Reading a nanobody interface on a TrmB domain

The surface our nanobody covers is made of helices, neighbouring strands and loops, and it mixes oily side chains with charged ones. It belongs to a TrmB C-terminal domain-containing protein, a transcription regulator from Candidatus Bathyarchaeota archaeon.

Target sequence: MQIFSKFKEMIKGCRQEMLIAFPYISEELLMDFYQLVRLLAGKIRLCFMVCKGINENVYKTLSNIGEVKFRDKMFGGGAISDSREVLLLFSDEKGEVTAIWSDHPGLAGLAKDYFNYLWRESVA

Starting nanobody: QVQLQESGGGLVQAGESLRLSCAASGGTLSSYTMGWFRQAPGKEREFVASINPDGDLPTAMDFVKGRFTISRDNSKNTLYLQMNSLKPEDTAVYYCAARDPDRMFGLGEPLEYWGQGTQVTVSS

Predicted starting complex, target first:
């Protein structure tokens, strides 16, 4: 799967909200991730659930365009657009990423419910 | 394999312009996101600007907005940074970097290449 192209399509189609979870945030993510999510700034509700230890510049950058909350640990990452599309990201012990995309309403709804469960317990 | 080499740095006075170049050799980076970082003495490296493979998503941080323009020429395997209206706070070593955009969510060892840096010094 070409993850960048798929995420770009999700960004272009997003109308109301995007809920994003990252287990790791380094400044190098600003090279490509920020290119896409900044397109939504001021247009939709952006929520970033991140791990503690996030780079300060990344935190400030994301906070300018959306709400950021912290967790101690997460099981993978992903993005949920409008309760309609979901991109799930899993890594193995070597850091190889497997991606699953779906627009099935049941999976998108389940992913959103899980995100909101974790979000409620996350710290601002 | 792939090697990045910056050029175009130097000493200039405040208000002047410089154009940095980053030439890639040993392989093509036309499918890579490319970007610029900088590091001033005693400070952490910070992200400045990036551009996607197709060249249609140039992105720059607010602290250089309106002054710096990133571009790329894939036929020359080269990245550029046009820096206008330079200020003393822009003094830093500038690094070119490249990453496979499909590793934008990567949790492991992404395919990243870094240049050795070029010094930009802006005197008041």
């Amino acid at each position: 799967m070409q993850i960048f192209s798929k995420f770009k399509e999700m960004i272009k189609g997003c109308r109301q909200e995007m809920l994003i979870a990252f287990p790791y945030i380094s400044e190098e993510l600003l090279m490509d991730f920020y290119q896409l999510v900044r397109l939504l700034a001021g247009k939709i509700r952006l929520c970033f659930m991140v791990c503690k230890g996030i780079n300060e510049n990344v935190y400030k950058t994301l906070s300018n365009i959306g709400e950021v909350k912290f967790r101690d640990k997460m099981f993978g990452g992903g993005a949920i657009s409008d309760s309609r599309e979901v991109l799930l990201l899993f890594s193995d012990e070597k850091g190889e990423v497997t991606a699953i995309w779906s627009d099935h309403p049941g999976l998108a709804g389940l992913a959103k419910d899980y995100f909101n469960y974790l979000w409620r317990e996350s710290v601002a | 394999q792939v090697q990045l080499q910056e050029s175009g740095g130097g000493l200039v006075q405040a208000g002047e312009s410089l154009r940095l170049s980053c030439a890639a050799s040993g392989g093509t980076l036309s499918s890579y996101t490319m970007g610029w970082f900088r590091q001033a003495p005693g400070k952490e490296r910070e992200f400045v600007a990036s551009i996607n493979p197709d060249g249609d998503l140039p992105t720059a941080m607010d602290f250089v907005k309106g002054r710096f323009t990133i571009s790329r020429d894939n036929s020359k395997n080269t990245l550029y940074l046009q820096m206008n209206s330079l200020k003393p706070e822009d003094t830093a070593v500038y690094y070119c970097a490249a990453r496979d955009p499909d590793r934008m969510f990567g949790l492991g060892e992404p395919l990243e290449y870094w240049g050795q840096g070029t010094q930009v010094t802006v005197s008041s």

Nothing here is measured: every structure and effect is a prediction. Each mutant is built on, and compared with, the reference, meaning the best design so far. Residues are numbered sequentially along each chain, without an antibody numbering scheme.

What happens with leucine in place of Ala98, in the binder's CDR3?

Result: the modelled interaction gets weaker. Both side chains only graze target Met31, so the extra bulk finds little to do. Elsewhere, binder Phe47 loses target Glu27 while other contacts form, leaving no clear explanation.

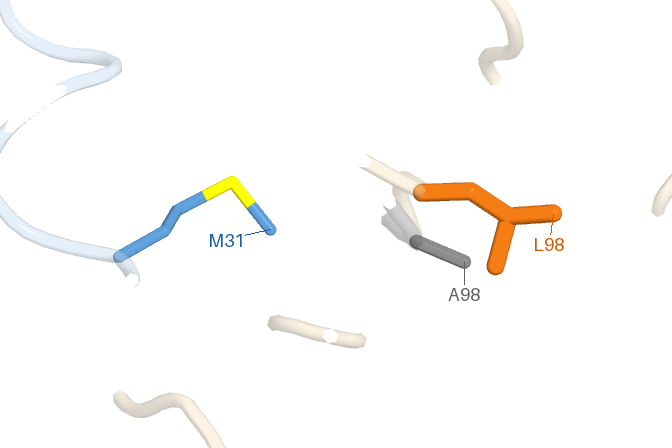
Leucine in place of Ala98 beside target Met31, with the old side chain gray, the new orange and the target blue. Only one of the repeated predictions is pictured each time, with dashes for its possible hydrogen bonds; only those that persist from model to model count as bonds in the text.

What about leucine in place of Pro101, also in CDR3?

Result: a large predicted loss. Proline rests against target Phe4, whereas the mutant cannot be placed reliably on the target. Proline's ring restricts the backbone, so it may shape the loop as well as provide contact.

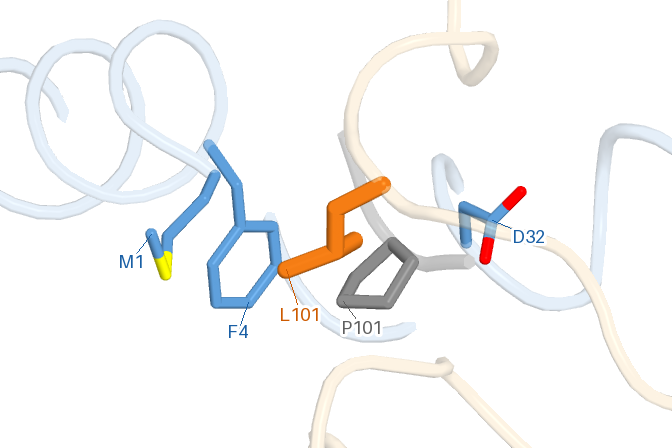
Leucine in place of Pro101, with target Met1, Phe4 and Asp32.

How does tryptophan in place of Met104, further along CDR3, fare?

Result: the modelled interaction gets much weaker. Methionine nestles among target Phe4, Phe7, Asp32 and Leu36. Tryptophan gives these up for Phe22 and Phe33, suggesting that its broad, rigid ring cannot occupy the same space.

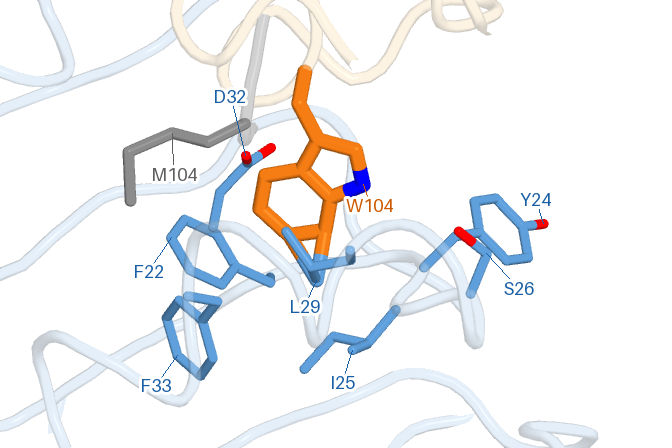
Tryptophan in place of Met104, with target Phe22, Asp32 and Phe33.

Suppose CDR3 takes leucine in place of Arg103 and valine in place of Phe105?

Result: the predicted loss is large, and no dependable binding arrangement emerges. In the reference, arginine forms a salt bridge with target Glu96, and phenylalanine lies among target Ile3, Phe7, Phe22, Phe33 and Leu89. Losing either the charge or the ring could be responsible.

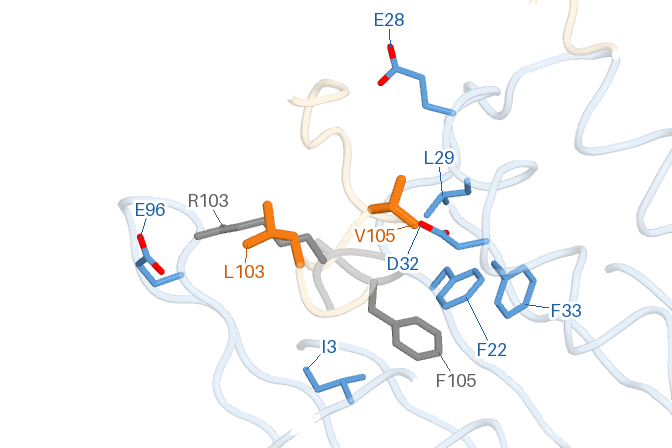
Leucine in place of Arg103 and valine in place of Phe105, laid onto the reference pose, with target Ile3, Phe22, Phe33 and Glu96.

What follows from arginine in place of Gly35, in CDR1?

Result: a much weaker modelled interaction. Glycine scarcely reaches target Met31, while arginine makes a salt bridge with target Glu28. However, binder Thr33 and Phe37 both lose Met31. The long side chain probably buys its charge pair by disturbing its neighbours.

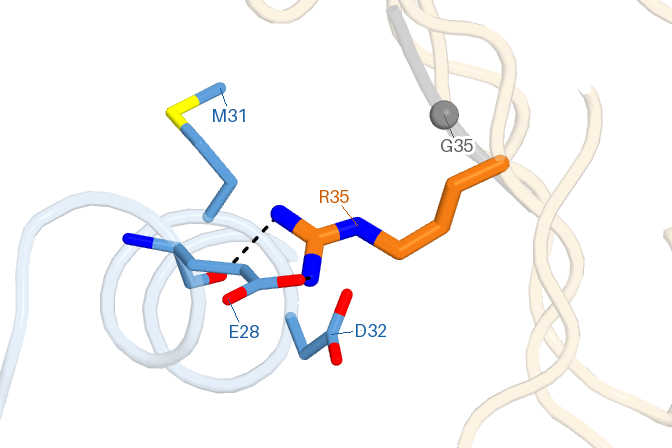
Arginine in place of Gly35, with target Glu28, Met31 and Asp32.

And proline in place of Ser50 in CDR2, with lysine in place of Leu107 in CDR3?

Result: together they bring a large predicted loss. Serine hydrogen-bonds to target Gln35 and the Met31 backbone; proline touches both but has no hydroxyl to bond with. Leucine contacts target Pro23, Tyr24 and Ser91, of which lysine keeps only Tyr24. Either edit could account for the loss.

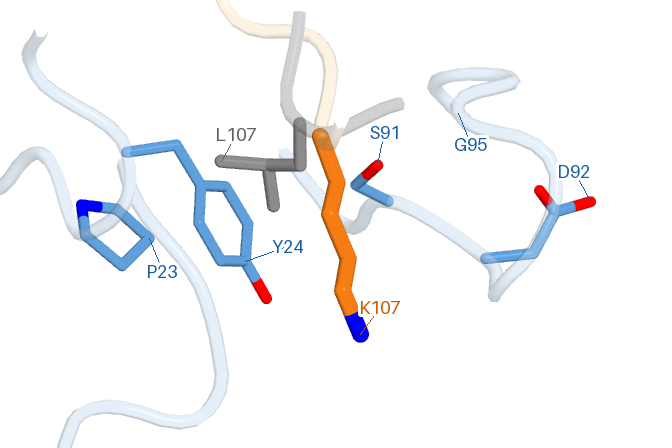
Lysine in place of Leu107, with target Pro23, Tyr24 and Ser91.

What do glutamate in place of Asp102 and tyrosine in place of Gly108 do in CDR3?

Result: the modelled interaction is essentially unchanged, and the reference stands. Glutamate keeps aspartate's hydrogen bonds to the backbone of target Ile3 and Phe4 and adds one to Ser5. Tyrosine reaches target Lys94 and Gly95, where glycine has no lasting partner. These added contacts bring no net benefit.

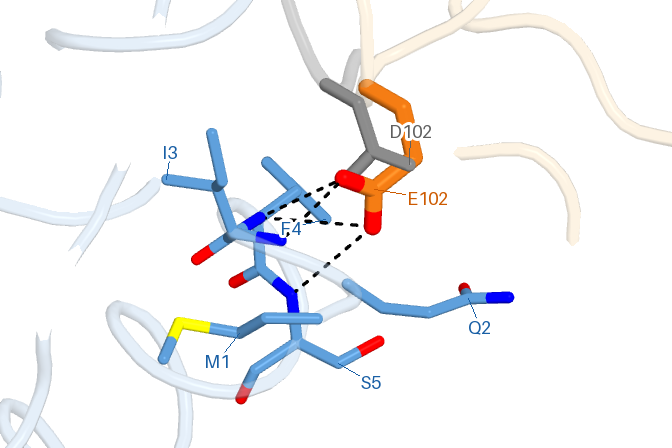
Glutamate in place of Asp102, with target Ile3, Phe4 and Ser5.

How about valine in place of Met104?

Result: the modelled interaction weakens sharply. Valine retains target Phe4 and Asp32 but misses Phe7 and Leu36. Taken with the tryptophan mutant, this suggests that the site needs both reach and flexibility.

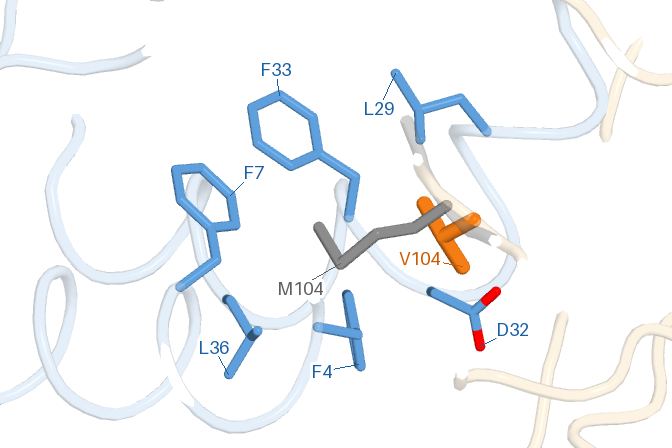
Valine in place of Met104, with target Phe4, Phe7, Asp32 and Leu36.

What comes of phenylalanine in place of Thr33 in CDR1, with lysine in place of Arg99 in CDR3?

Result: a predicted loss. Phenylalanine keeps threonine's contacts with target Met31 and Asp32 and adds Phe4. Lysine preserves the salt bridge to Asp32 but drops arginine's hydrogen bond to the target Glu28 backbone. That bond may matter, though the paired edits leave the cause open.

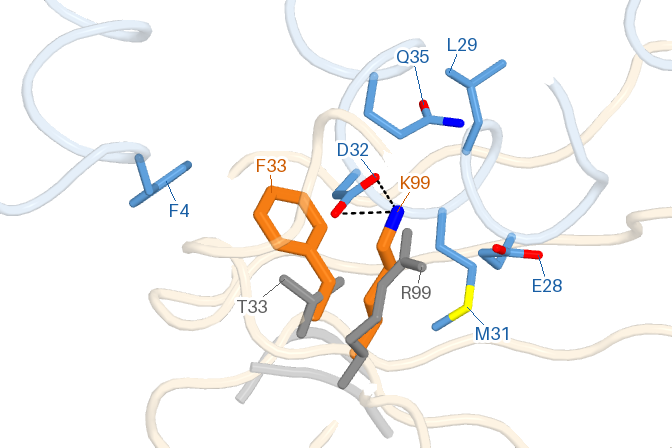
Phenylalanine in place of Thr33 and lysine in place of Arg99, with target Phe4, Glu28, Met31 and Asp32.

What if CDR2 has methionine in place of Asn52 and aspartate in place of Leu57?

Result: the modelled interaction gets stronger, and this mutant becomes the reference. Asparagine only brushes the target, whereas methionine settles against target Phe4, Asp32 and Leu36. Aspartate gives up leucine's contact with target Lys8 and finds no steady partner. Better hydrophobic packing is a plausible explanation, but neither edit is tested alone.

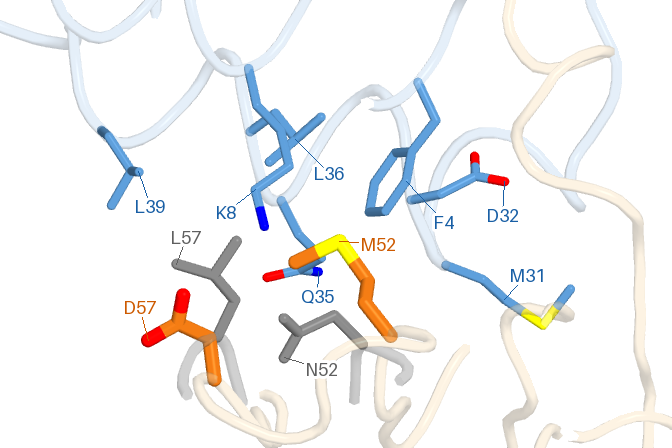
Methionine in place of Asn52 and aspartate in place of Leu57, with target Phe4, Lys8, Asp32 and Leu36.

Where do tryptophan in place of Thr33 and lysine in place of Met104 take us?

Result: to a large predicted loss, with the binder's placement uncertain. In the reference, threonine touches target Met31 and Asp32, and methionine sits among target Phe4, Phe7, Phe33 and Leu36. A charge would probably be costly in those oily surroundings, and tryptophan may crowd its own site.

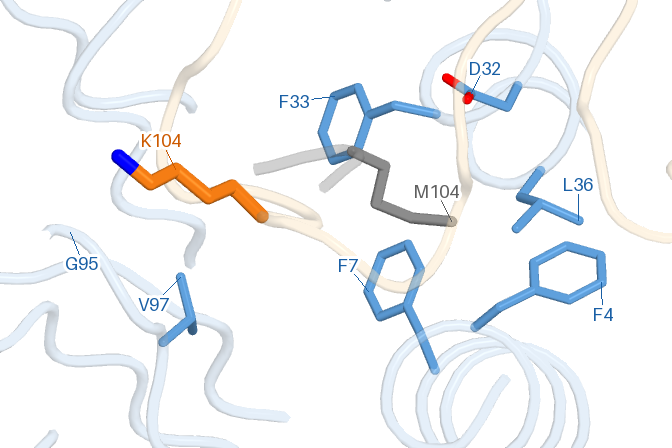
Lysine in place of Met104, laid onto the reference pose, with target Phe4, Phe7, Phe33 and Leu36.

What about aspartate in place of Pro53 in CDR2, with methionine in place of Arg99?

Result: the modelled interaction is far weaker. Aspartate loses proline's contacts with target Met1 and Phe4. Methionine still lies against target Glu28 and Met31 but cannot make arginine's salt bridge to Asp32. Both edits also shift the binder's charge in the negative direction, which probably suits this acidic patch poorly.

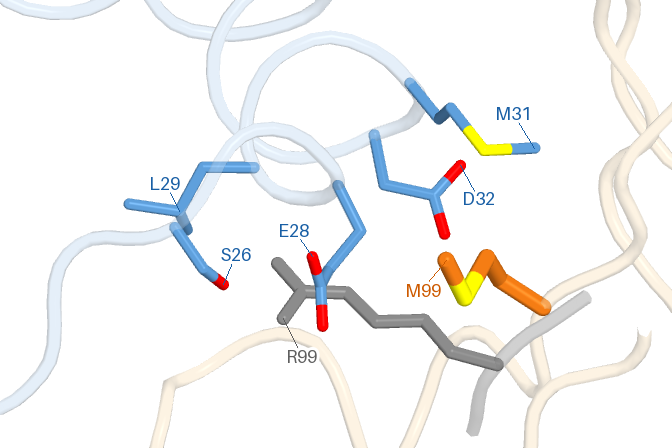
Methionine in place of Arg99, with target Glu28, Met31 and Asp32.

How do tryptophan in place of Asp102 and valine in place of Phe105 fare?

Result: a large predicted loss, without a trustworthy model of the complex. In the reference, aspartate hydrogen-bonds to the target backbone from Met1 to Phe4, while phenylalanine reaches target Ile3, Phe7, Ile20, Phe33 and Leu89, among others. Valine is probably too small for that pocket, but it never appears without a second edit.

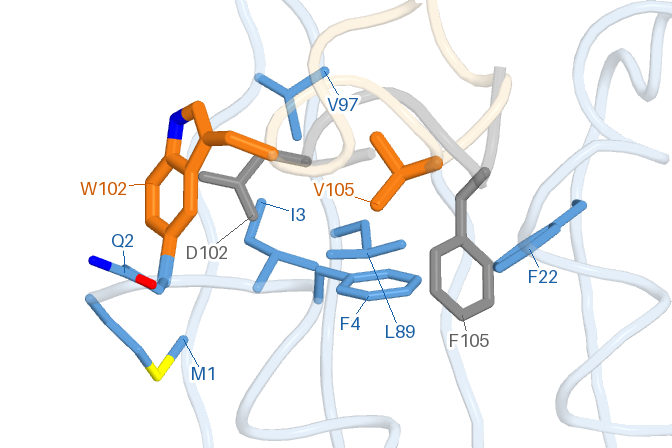
Tryptophan in place of Asp102 and valine in place of Phe105, with target Ile3, Phe4, Phe22 and Leu89.

What happens with arginine in place of Glu112, late in CDR3?

Result: a predicted gain, and the edit is carried into the reference. Glutamate holds its negative charge close to target Glu28, whereas arginine forms a salt bridge with it. This lone edit most likely works by turning repulsion into attraction.

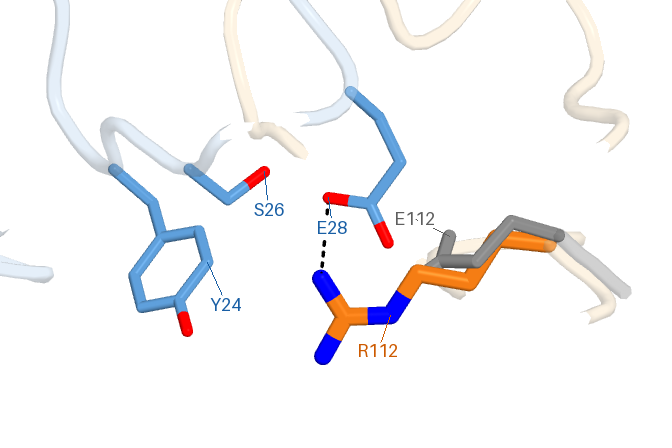
Arginine in place of Glu112, with target Tyr24, Ser26 and Glu28.

And leucine in place of Asp102, with lysine in place of Gly108?

Result: the modelled interaction gets much weaker. Leucine still touches target Ile3 but loses aspartate's hydrogen bonds to the Ile3 and Phe4 backbone. Lysine bonds to the target Glu93 backbone, where glycine makes only faint contacts nearby. Losing the acid is a likely cause, although lysine may contribute.

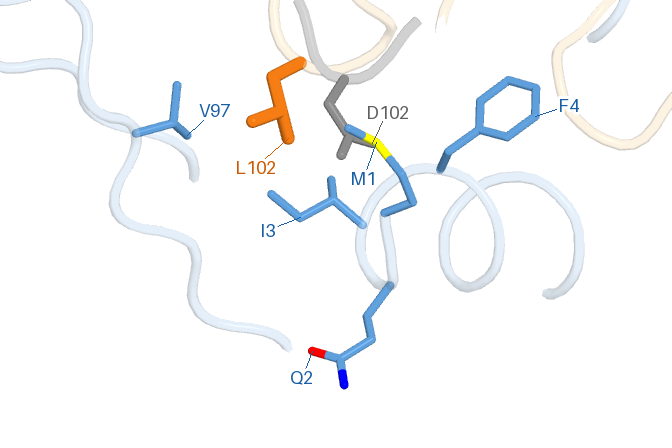
Leucine in place of Asp102, with target Gln2, Ile3 and Phe4.

The best design overall carries methionine in place of Asn52, aspartate in place of Leu57 and arginine in place of Glu112. Its interface is confidently modelled, and its predicted gain over the start is large.

Final nanobody: QVQLQESGGGLVQAGESLRLSCAASGGTLSSYTMGWFRQAPGKEREFVASIMPDGDDPTAMDFVKGRFTISRDNSKNTLYLQMNSLKPEDTAVYYCAARDPDRMFGLGEPLRYWGQGTQVTVSS

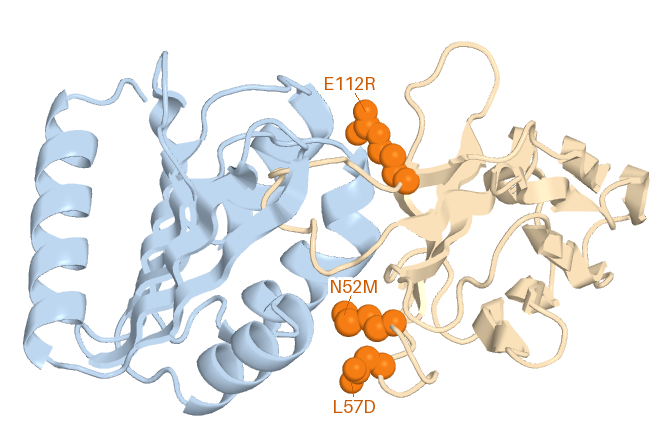
The whole final complex, with the target pale blue, the binder pale orange and the changed side chains as orange spheres.

So what does this target want? The predictions favor hydrophobic side chains that fit the region around target Phe4, Phe7 and Phe33: flexible methionine at binder position 104, proline at 101 and, on the evidence of paired edits, phenylalanine at 105 and methionine at 52. They favor arginine at binder positions 112 and 99, facing target Glu28 and Asp32, and an acid at 102 to accept hydrogen bonds from the start of the target chain.

They disfavor negative charge beside target Glu28, a bulky ring or short branch at binder position 104, and long side chains at binder positions 35 and 98, near target Met31. In these models, a new contact can cost more than it brings if it disturbs the packing around it.